The target was a glutaredoxin domain-containing protein from Macrostomum lignano: MSLRIFVSSTSGSMKIKEQQAYIKRILDGLGLAYEEIDISDPKNAEAKAEMQEAAKTHSKSVVPPHLLRDNNYIGDGQDFYDAVEDDNIEVFLQVPGAKEKKIEPLEKGGSDENDTEKVPQD

The starting binder was a nanobody: QVQLVESGGGLVQAGDSLRLSCAASGRFVDLLSMGWFRQAPGKERERVASINDDGSSTDYADSVKGRFTISRDNAKRTLYLQMNTLKPEDTAVYYCAAWGPFAKDYWGQGTQVTVSS

The predicted pose of the binder on its target:
């Protein structure tokens, strides 16, 4: 039952690099064991193909980051973030013994669609 | 899940100092960038200052550079804005904000700062 995070060390997108770093920092803070797979490394070509096929099967872009546990696709970076926001990250990551928390449905939309200006980058 | 609550606003005179605080909650809020924004009546909200997650990088609007200092204490989950040499032009509602590499931004309800002549 191994957790793998797929990243690209050569991504031209600063946003993607920041997302990859965020995910790793959370995994480290949770004390979870994981393997980091850099898809830009030619030695990882088979693992890259596995990740890309799994992402496509779940109607996701093949652009990192992506997470798998053993042979099962867990999700992409946005799915990870949504799980963090829902306080459900251990269930999302399929941590043994993790239990899904009860979440009351919200019939009202989120408030940051109300013309809130995006905060500046760095 | 992330909540931000500002405090420390008030009425002061030009030349005075104020320190704003923002109490942040949330399991991983210390991994987010944070900042202060302000909105004066009839004006658009503008960035005042921003700081990255570990405090190693800061940025300021030109209008406050040299007078305001942003800082954060991740152990206390608190963001600060030290405002020195205040001017009537600094009068506004000041908002604490937090953001990460994803699309969702978080905002406090704001604290009023009023600087009289």
């Amino acid at each position: 039952m191994s957790l793998r995070i797929f990243v690209s060390s050569t991504s031209g997108s600063m946003k993607i690099k920041e997302q990859q770093a965020y995910i790793k920092r959370i995994l480290d803070g949770l004390g979870l064991a994981y393997e980091e797979i850099d898809i830009s490394d030619p030695k990882n070509a088979e693992a890259k193909a596995e990740m890309q096929e799994a992402a496509k099967t779940h109607s996701k872009s093949v652009v990192p980051p992506h997470l798998l546990r053993d042979n099962n696709y867990i999700g992409d970076g946005q799915d990870f973030y949504d799980a963090v926001e829902d306080d459900n990250i251990e269930v999302f990551l399929q941590v043994p013994g993790a239990k899904e928390k009860k979440i009351e449905p919200l019939e009202k939309g989120g408030s940051d669609e109300n013309d809130t200006e995006k905060v500046p980058q760095d | 899940q992330v909540q931000l609550v500002e405090s420390g606003g008030g009425l002061v005179q030009a030349g005075d100092s104020l320190r704003l605080s923002c109490a942040a909650s949330g399991r991983f809020v210390d991994l987010l960038s944070m900042g202060w924004f302000r909105q004066a009546p009839g004006k658009e909200r503008e960035r005042v200052a921003s700081i990255n997650d570990d405090g190693s990088s800061t940025d300021y609007a030109d209008s406050v550079k040299g007078r305001f200092t942003i800082s954060r204490d991740n152990a206390k989950r608190t963001l600060y804005l030290q405002m020195n040499t205040l001017k009537p032009e600094d009068t506004a509602v000041y908002y604490c904000a937090a953001w990460g590499p994803f699309a969702k931004d978080y905002w406090g309800q704001g604290t009023q700062v009023t600087v009289s002549s």

The site comprised two helical stretches of the target, around Y22 and Y81, and a loop bearing V119 and P120. Numbering is sequential along each chain. All structures and binding effects described here were computed rather than measured.

Trial 1 made F102I/Y106E in the binder's CDR3 loop. F102 had lain against target Q19, Y22, G77, Q78 and Y81, while Y106 hydrogen-bonded to target Y81 and E85. Relative to the parent, meaning the best design so far, the computed effect on binding was strongly negative. No reliable pose emerged, suggesting that at least one ring was needed.

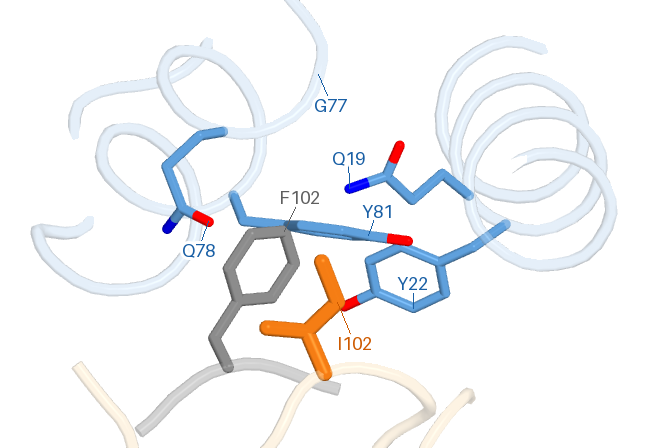
F102I is shown beside target Y22 and Y81, with the old side chain gray, the new one orange and target residues blue. Each close-up shows one of several predicted models, with close polar atoms joined by dashes; the text follows the consensus of the predictions, so the two can differ.

Trial 2 made R27I/A97W. In CDR1, R27 had formed a salt bridge with target E90, while A97, at the base of CDR3, grazed target V119. Binding was predicted to be severely compromised. The binder could not be placed with confidence; lost charge pairing or crowding by tryptophan may have been responsible.

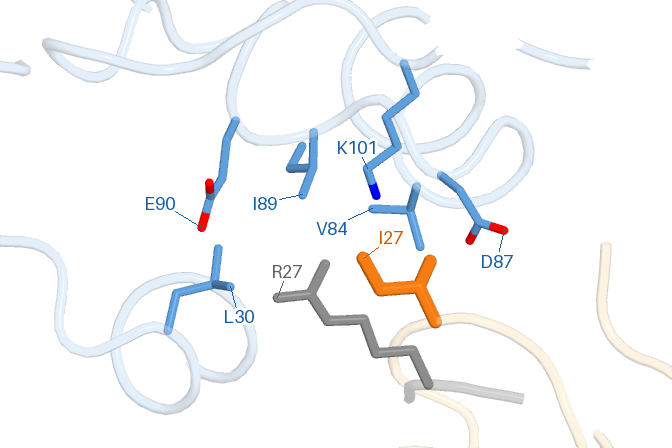
R27I is shown with target D87, E90 and K101.

Trial 3 made F28M/K104N. F28 of CDR1 had occupied a hydrophobic patch of target I26, L30 and V84, and K104 of CDR3 rested on target Y81. The modelled binder gripped far worse. Its pose was uncertain, but flexible methionine may have replaced the ring poorly, or asparagine lacked lysine's reach.

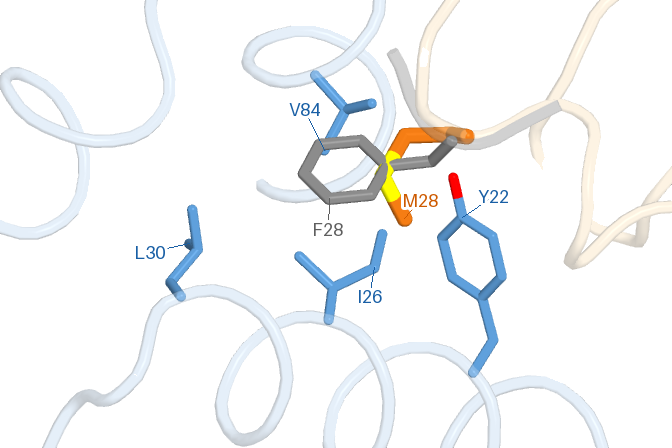
F28M is shown with target I26, L30 and V84.

Trial 4 made D53W/F102W. D53 of CDR2 had formed a salt bridge with target R25, and F102 spanned both helical stretches. Predicted engagement improved, and this variant became the parent. In a shifted pose, W53 lay against target R25, and W102 reached target I23 while releasing Q78. The broad indole rings probably buried more surface, though neither mutation could be credited alone.

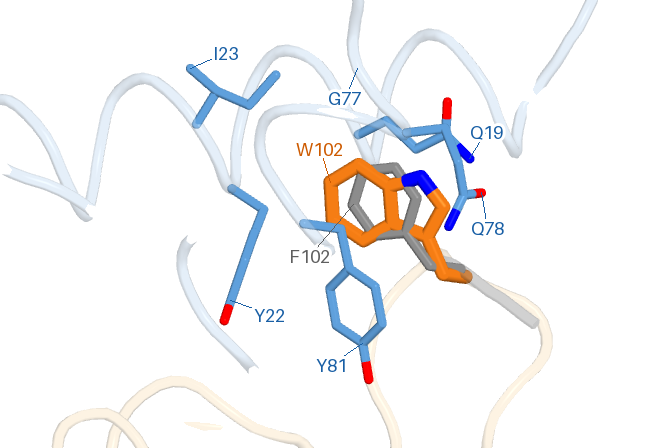
F102W is shown with target Y22, I23 and Y81.

Trial 5 made P101A/K104T in CDR3. P101 had nestled against target E18, Q19 and Y22, its backbone hydrogen-bonded to Q19, and K104 now paired with target E85. The prediction was a much looser partner. No dependable pose was found; the loop may have missed proline's rigidity, lysine's charge or both.

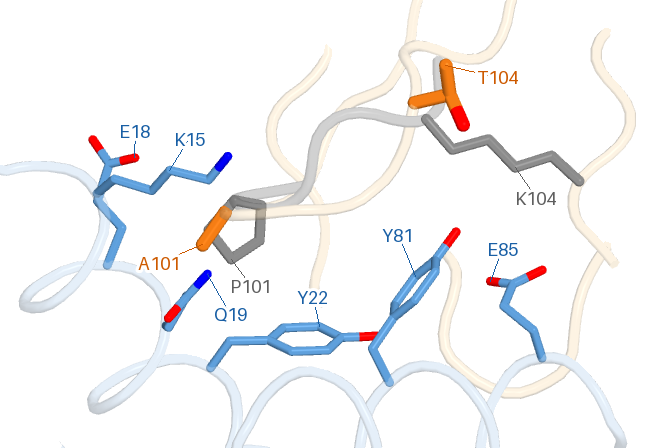
P101A/K104T is shown with target Q19, Y22 and E85.

Trial 6 made P101L/K104Y, placing bulkier residues at those same contacts with target Q19, Y22 and E85. The modelled complex showed greatly impaired binding. Again the pose was unresolved, and bulk seemed no substitute for the proline ring and positive charge.

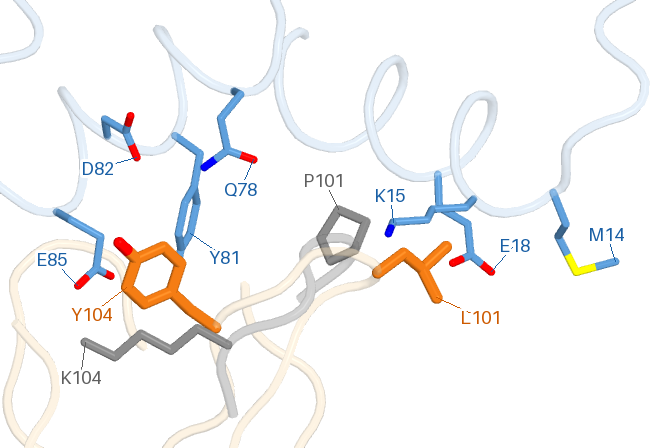
P101L/K104Y is shown with target E18, Y81 and E85.

Trial 7 made F28V/Y106F. F28 had covered target I26, L30, V84 and I89, and Y106 hydrogen-bonded to target Y81 and E85. The computed effect was strongly unfavorable. No trustworthy geometry resulted, but valine could have underfilled the patch, and phenylalanine lacked the hydrogen-bonding hydroxyl.

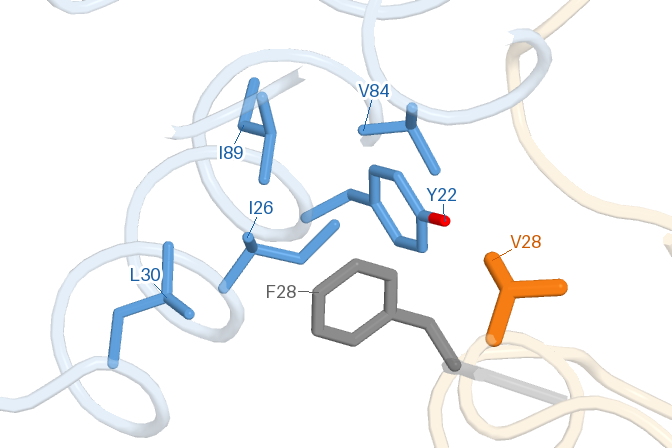
F28V is shown with target I26, L30, V84 and I89.

Trial 8 made G100P/A103P, at two CDR3 positions without persistent target contacts. Binding was predicted to improve, and both prolines entered the parent. The binder shifted, bringing P100 onto target Y81 and P103 just within reach of target Q78, which binder W102 also regained. Because proline restricts backbone rotation, the pair may have held the loop in a shape suited to the site.

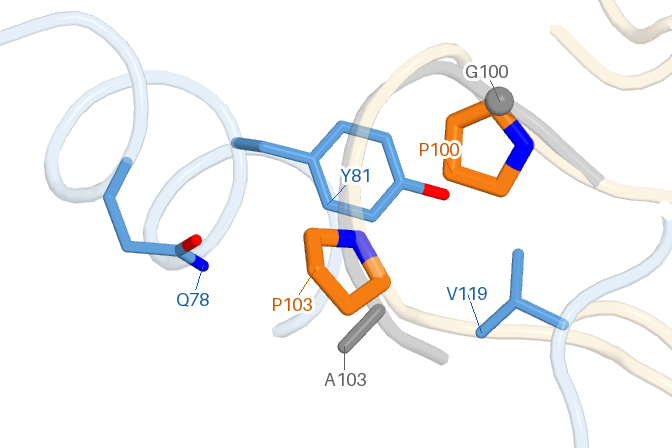
G100P/A103P is shown with target Q78 and Y81.

Trial 9 made P101Q/K104H. P101 had still adjoined target E18, Q19 and Y22, while K104 lay along target Y81 and paired with E85. The modelled grip was far weaker. Q101 hydrogen-bonded to target Y81 instead, and H104 made no lasting contact. One new bond apparently could not repay the lost packing, backbone bond and salt bridge.

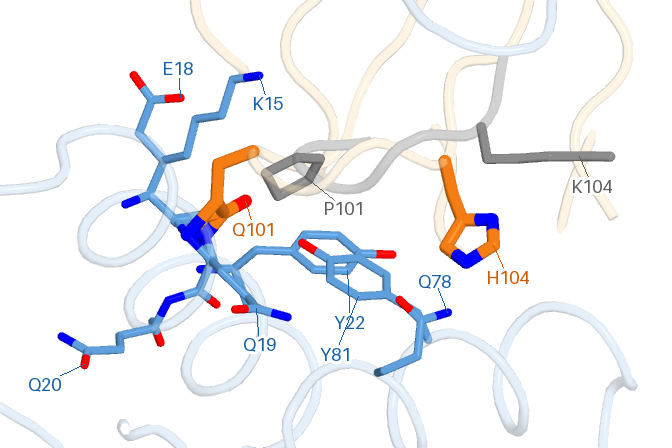
P101Q/K104H is shown with target Q19, Y22 and Y81.

Trial 10 made S33P/W102F. S33 of CDR1 had brushed target D122, and W102 touched target Q19, Y22, I23, G77, Q78 and Y81. Predicted engagement was reduced. P33 had no stable contact, while F102 kept all those neighbors except I23. This agreed with trial 4 in favoring tryptophan's reach, although the proline might also have disturbed CDR1.

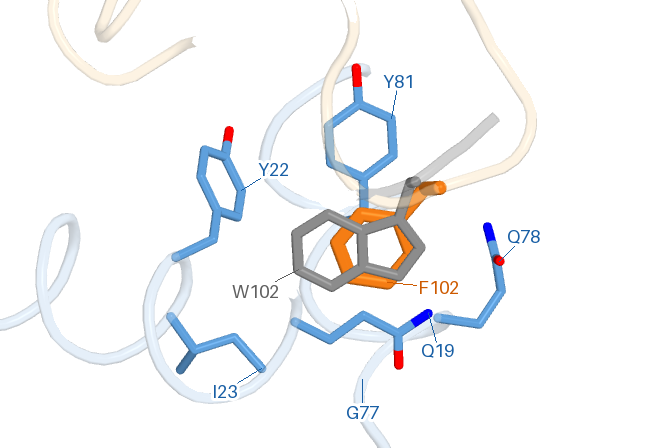
W102F is shown with target Y22, I23 and Y81.

Trial 11 made P101N/Y106N, replacing the proline beside target Q19 and the tyrosine bonded to target Y81 and E85. A far looser partner was predicted. In the altered pose, N101 only skimmed target Y81 and N106 was disengaged, suggesting that small amides could not stand in for these rings.

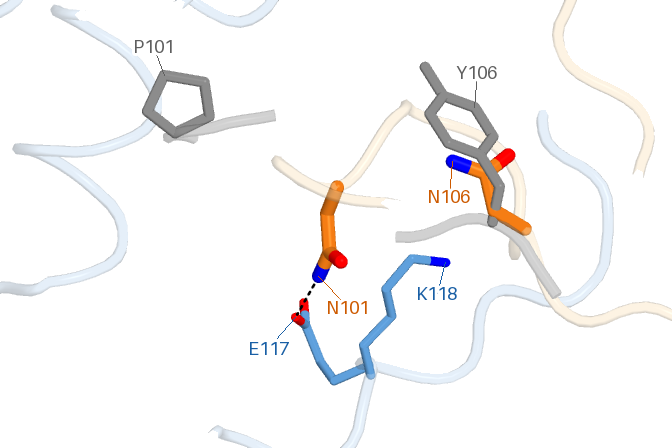
P101N/Y106N is shown with target E117 and K118.

Trial 12 made L32N/Y106F. L32 of CDR1 had lightly touched target Y22 and Y81, and Y106 hydrogen-bonded to target Y81 and E85. The computed complex bound much less well. The pose moved, with N32 grazing target Y22 and F106 resting on target Y81 without either bond. As in trial 7, the missing hydroxyl was a plausible cause, but it was not tested alone.

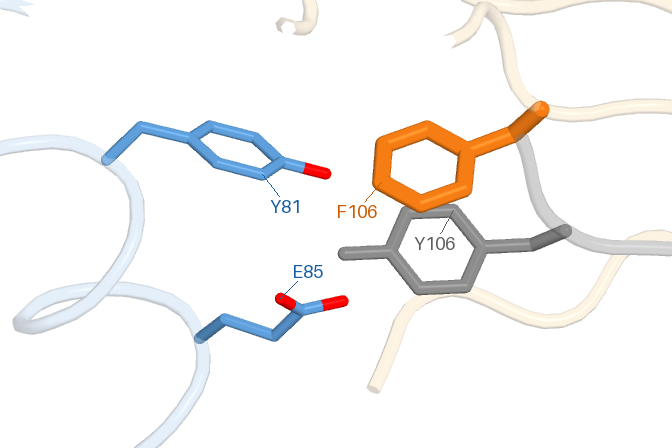
Y106F is shown with target Y81 and E85.

Trial 13 made W99H/P103T in CDR3. W99 had leaned on target P120, and P103 scarcely met target Q78. The computed effect on binding was negative. H99 lost hold of the target loop, T103 settled on target Y81, and binder K104 lost its salt bridge. A smaller ring or a more flexible backbone may have allowed this rearrangement.

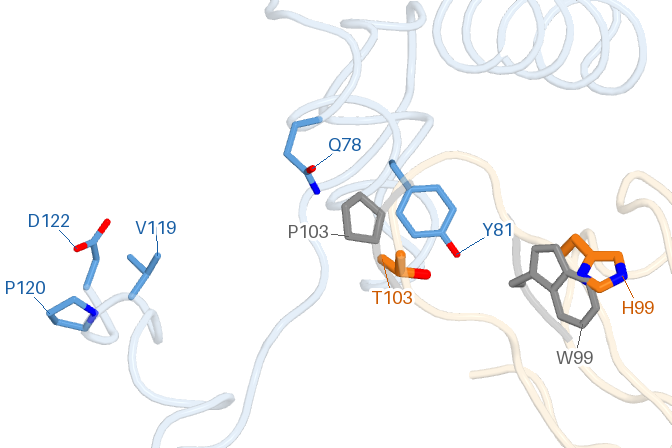
W99H/P103T is shown with target Q78, Y81 and P120.

Trial 14 made P101V/D105Y in CDR3. P101 had contacted target E18, Q19 and Y22, and D105 touched target V119. Binding was expected to be badly compromised. Y105 still met target V119, but V101 lost target Y22 and the backbone bond to Q19. Even a similarly sized side chain apparently failed to reproduce proline's geometry.

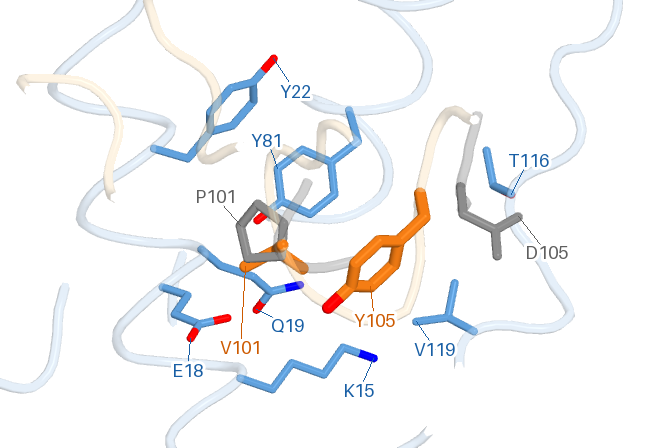
P101V/D105Y is shown with target Q19, Y22 and V119.

Trial 15 made L31H/K104R. L31 of CDR1 had sat against target Y22, R25 and I26, and K104 touched target Y81 while pairing with E85. The modelled binder gripped better and became the parent. H31 preserved leucine's packing and added side-chain and backbone hydrogen bonds to target R25, while R104 kept lysine's contacts. The backbone bond had also appeared in poorer variants, so histidine's side-chain bond or arginine's broader charged group was the likelier explanation.

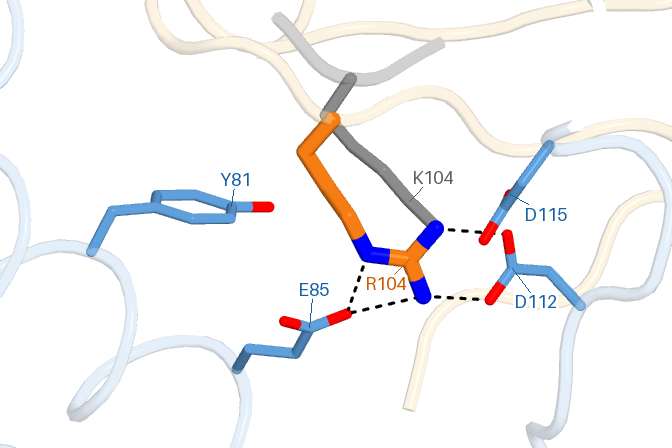
K104R is shown with target Y81 and E85.

Trial 16 made H31R/P100Y. H31 had engaged target Y22, R25 and I26, and P100 rested on target Y81. Predicted engagement fell sharply. R31 lost target Y22 and the side-chain bond to R25, a like charge. Y100 added contacts with target Y22 and V84, but the pose shifted and binder Y106 lost its bond to target Y81. The added bulk may have displaced better interactions.

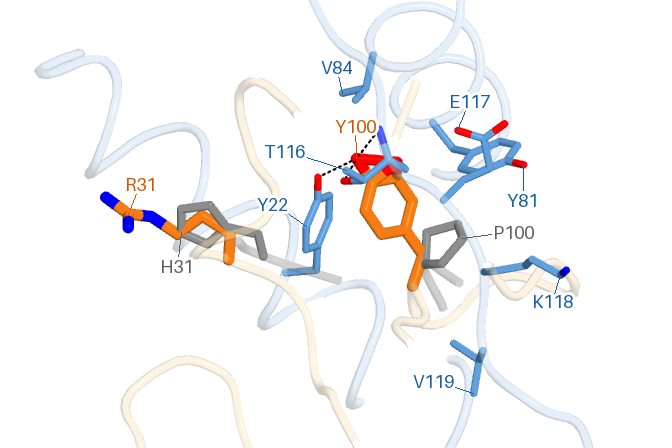
H31R/P100Y is shown with target Y22, Y81 and V84.

The best design came from trial 15, carried L31H/D53W/G100P/F102W/A103P/K104R, and was predicted to bind far better than the starting nanobody: QVQLVESGGGLVQAGDSLRLSCAASGRFVDHLSMGWFRQAPGKERERVASINWDGSSTDYADSVKGRFTISRDNAKRTLYLQMNTLKPEDTAVYYCAAWPPWPRDYWGQGTQVTVSS

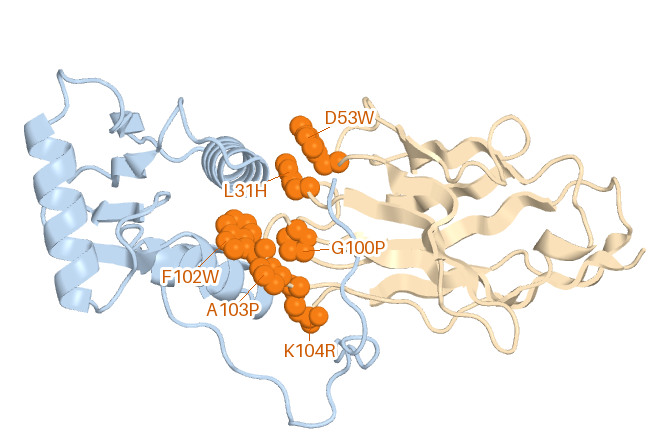
The final complex is shown with the target pale blue, the binder pale orange and the mutated side chains as orange spheres.

Because mutations came in pairs, the preferences at single positions remained inferences. The predictions favored a stiff CDR3, with P101 against target E18, Q19 and Y22, further prolines at 100 and 103, and tryptophan at 102 reaching target I23. Beside target Y81 and E85, they favored a long, positive side chain at binder position 104 and a hydrogen-bonding tyrosine at 106. Elsewhere they favored binder F28 on the hydrophobic patch, R27 near target D87 and E90, H31 and W53 against target R25, and W99 on the target loop around V119. The changes to avoid were replacing binder P101, shrinking the interface aromatics, removing the charge at 27 or 104 or the hydroxyl at 106, and combining arginine at 31 with a bulky ring at 100.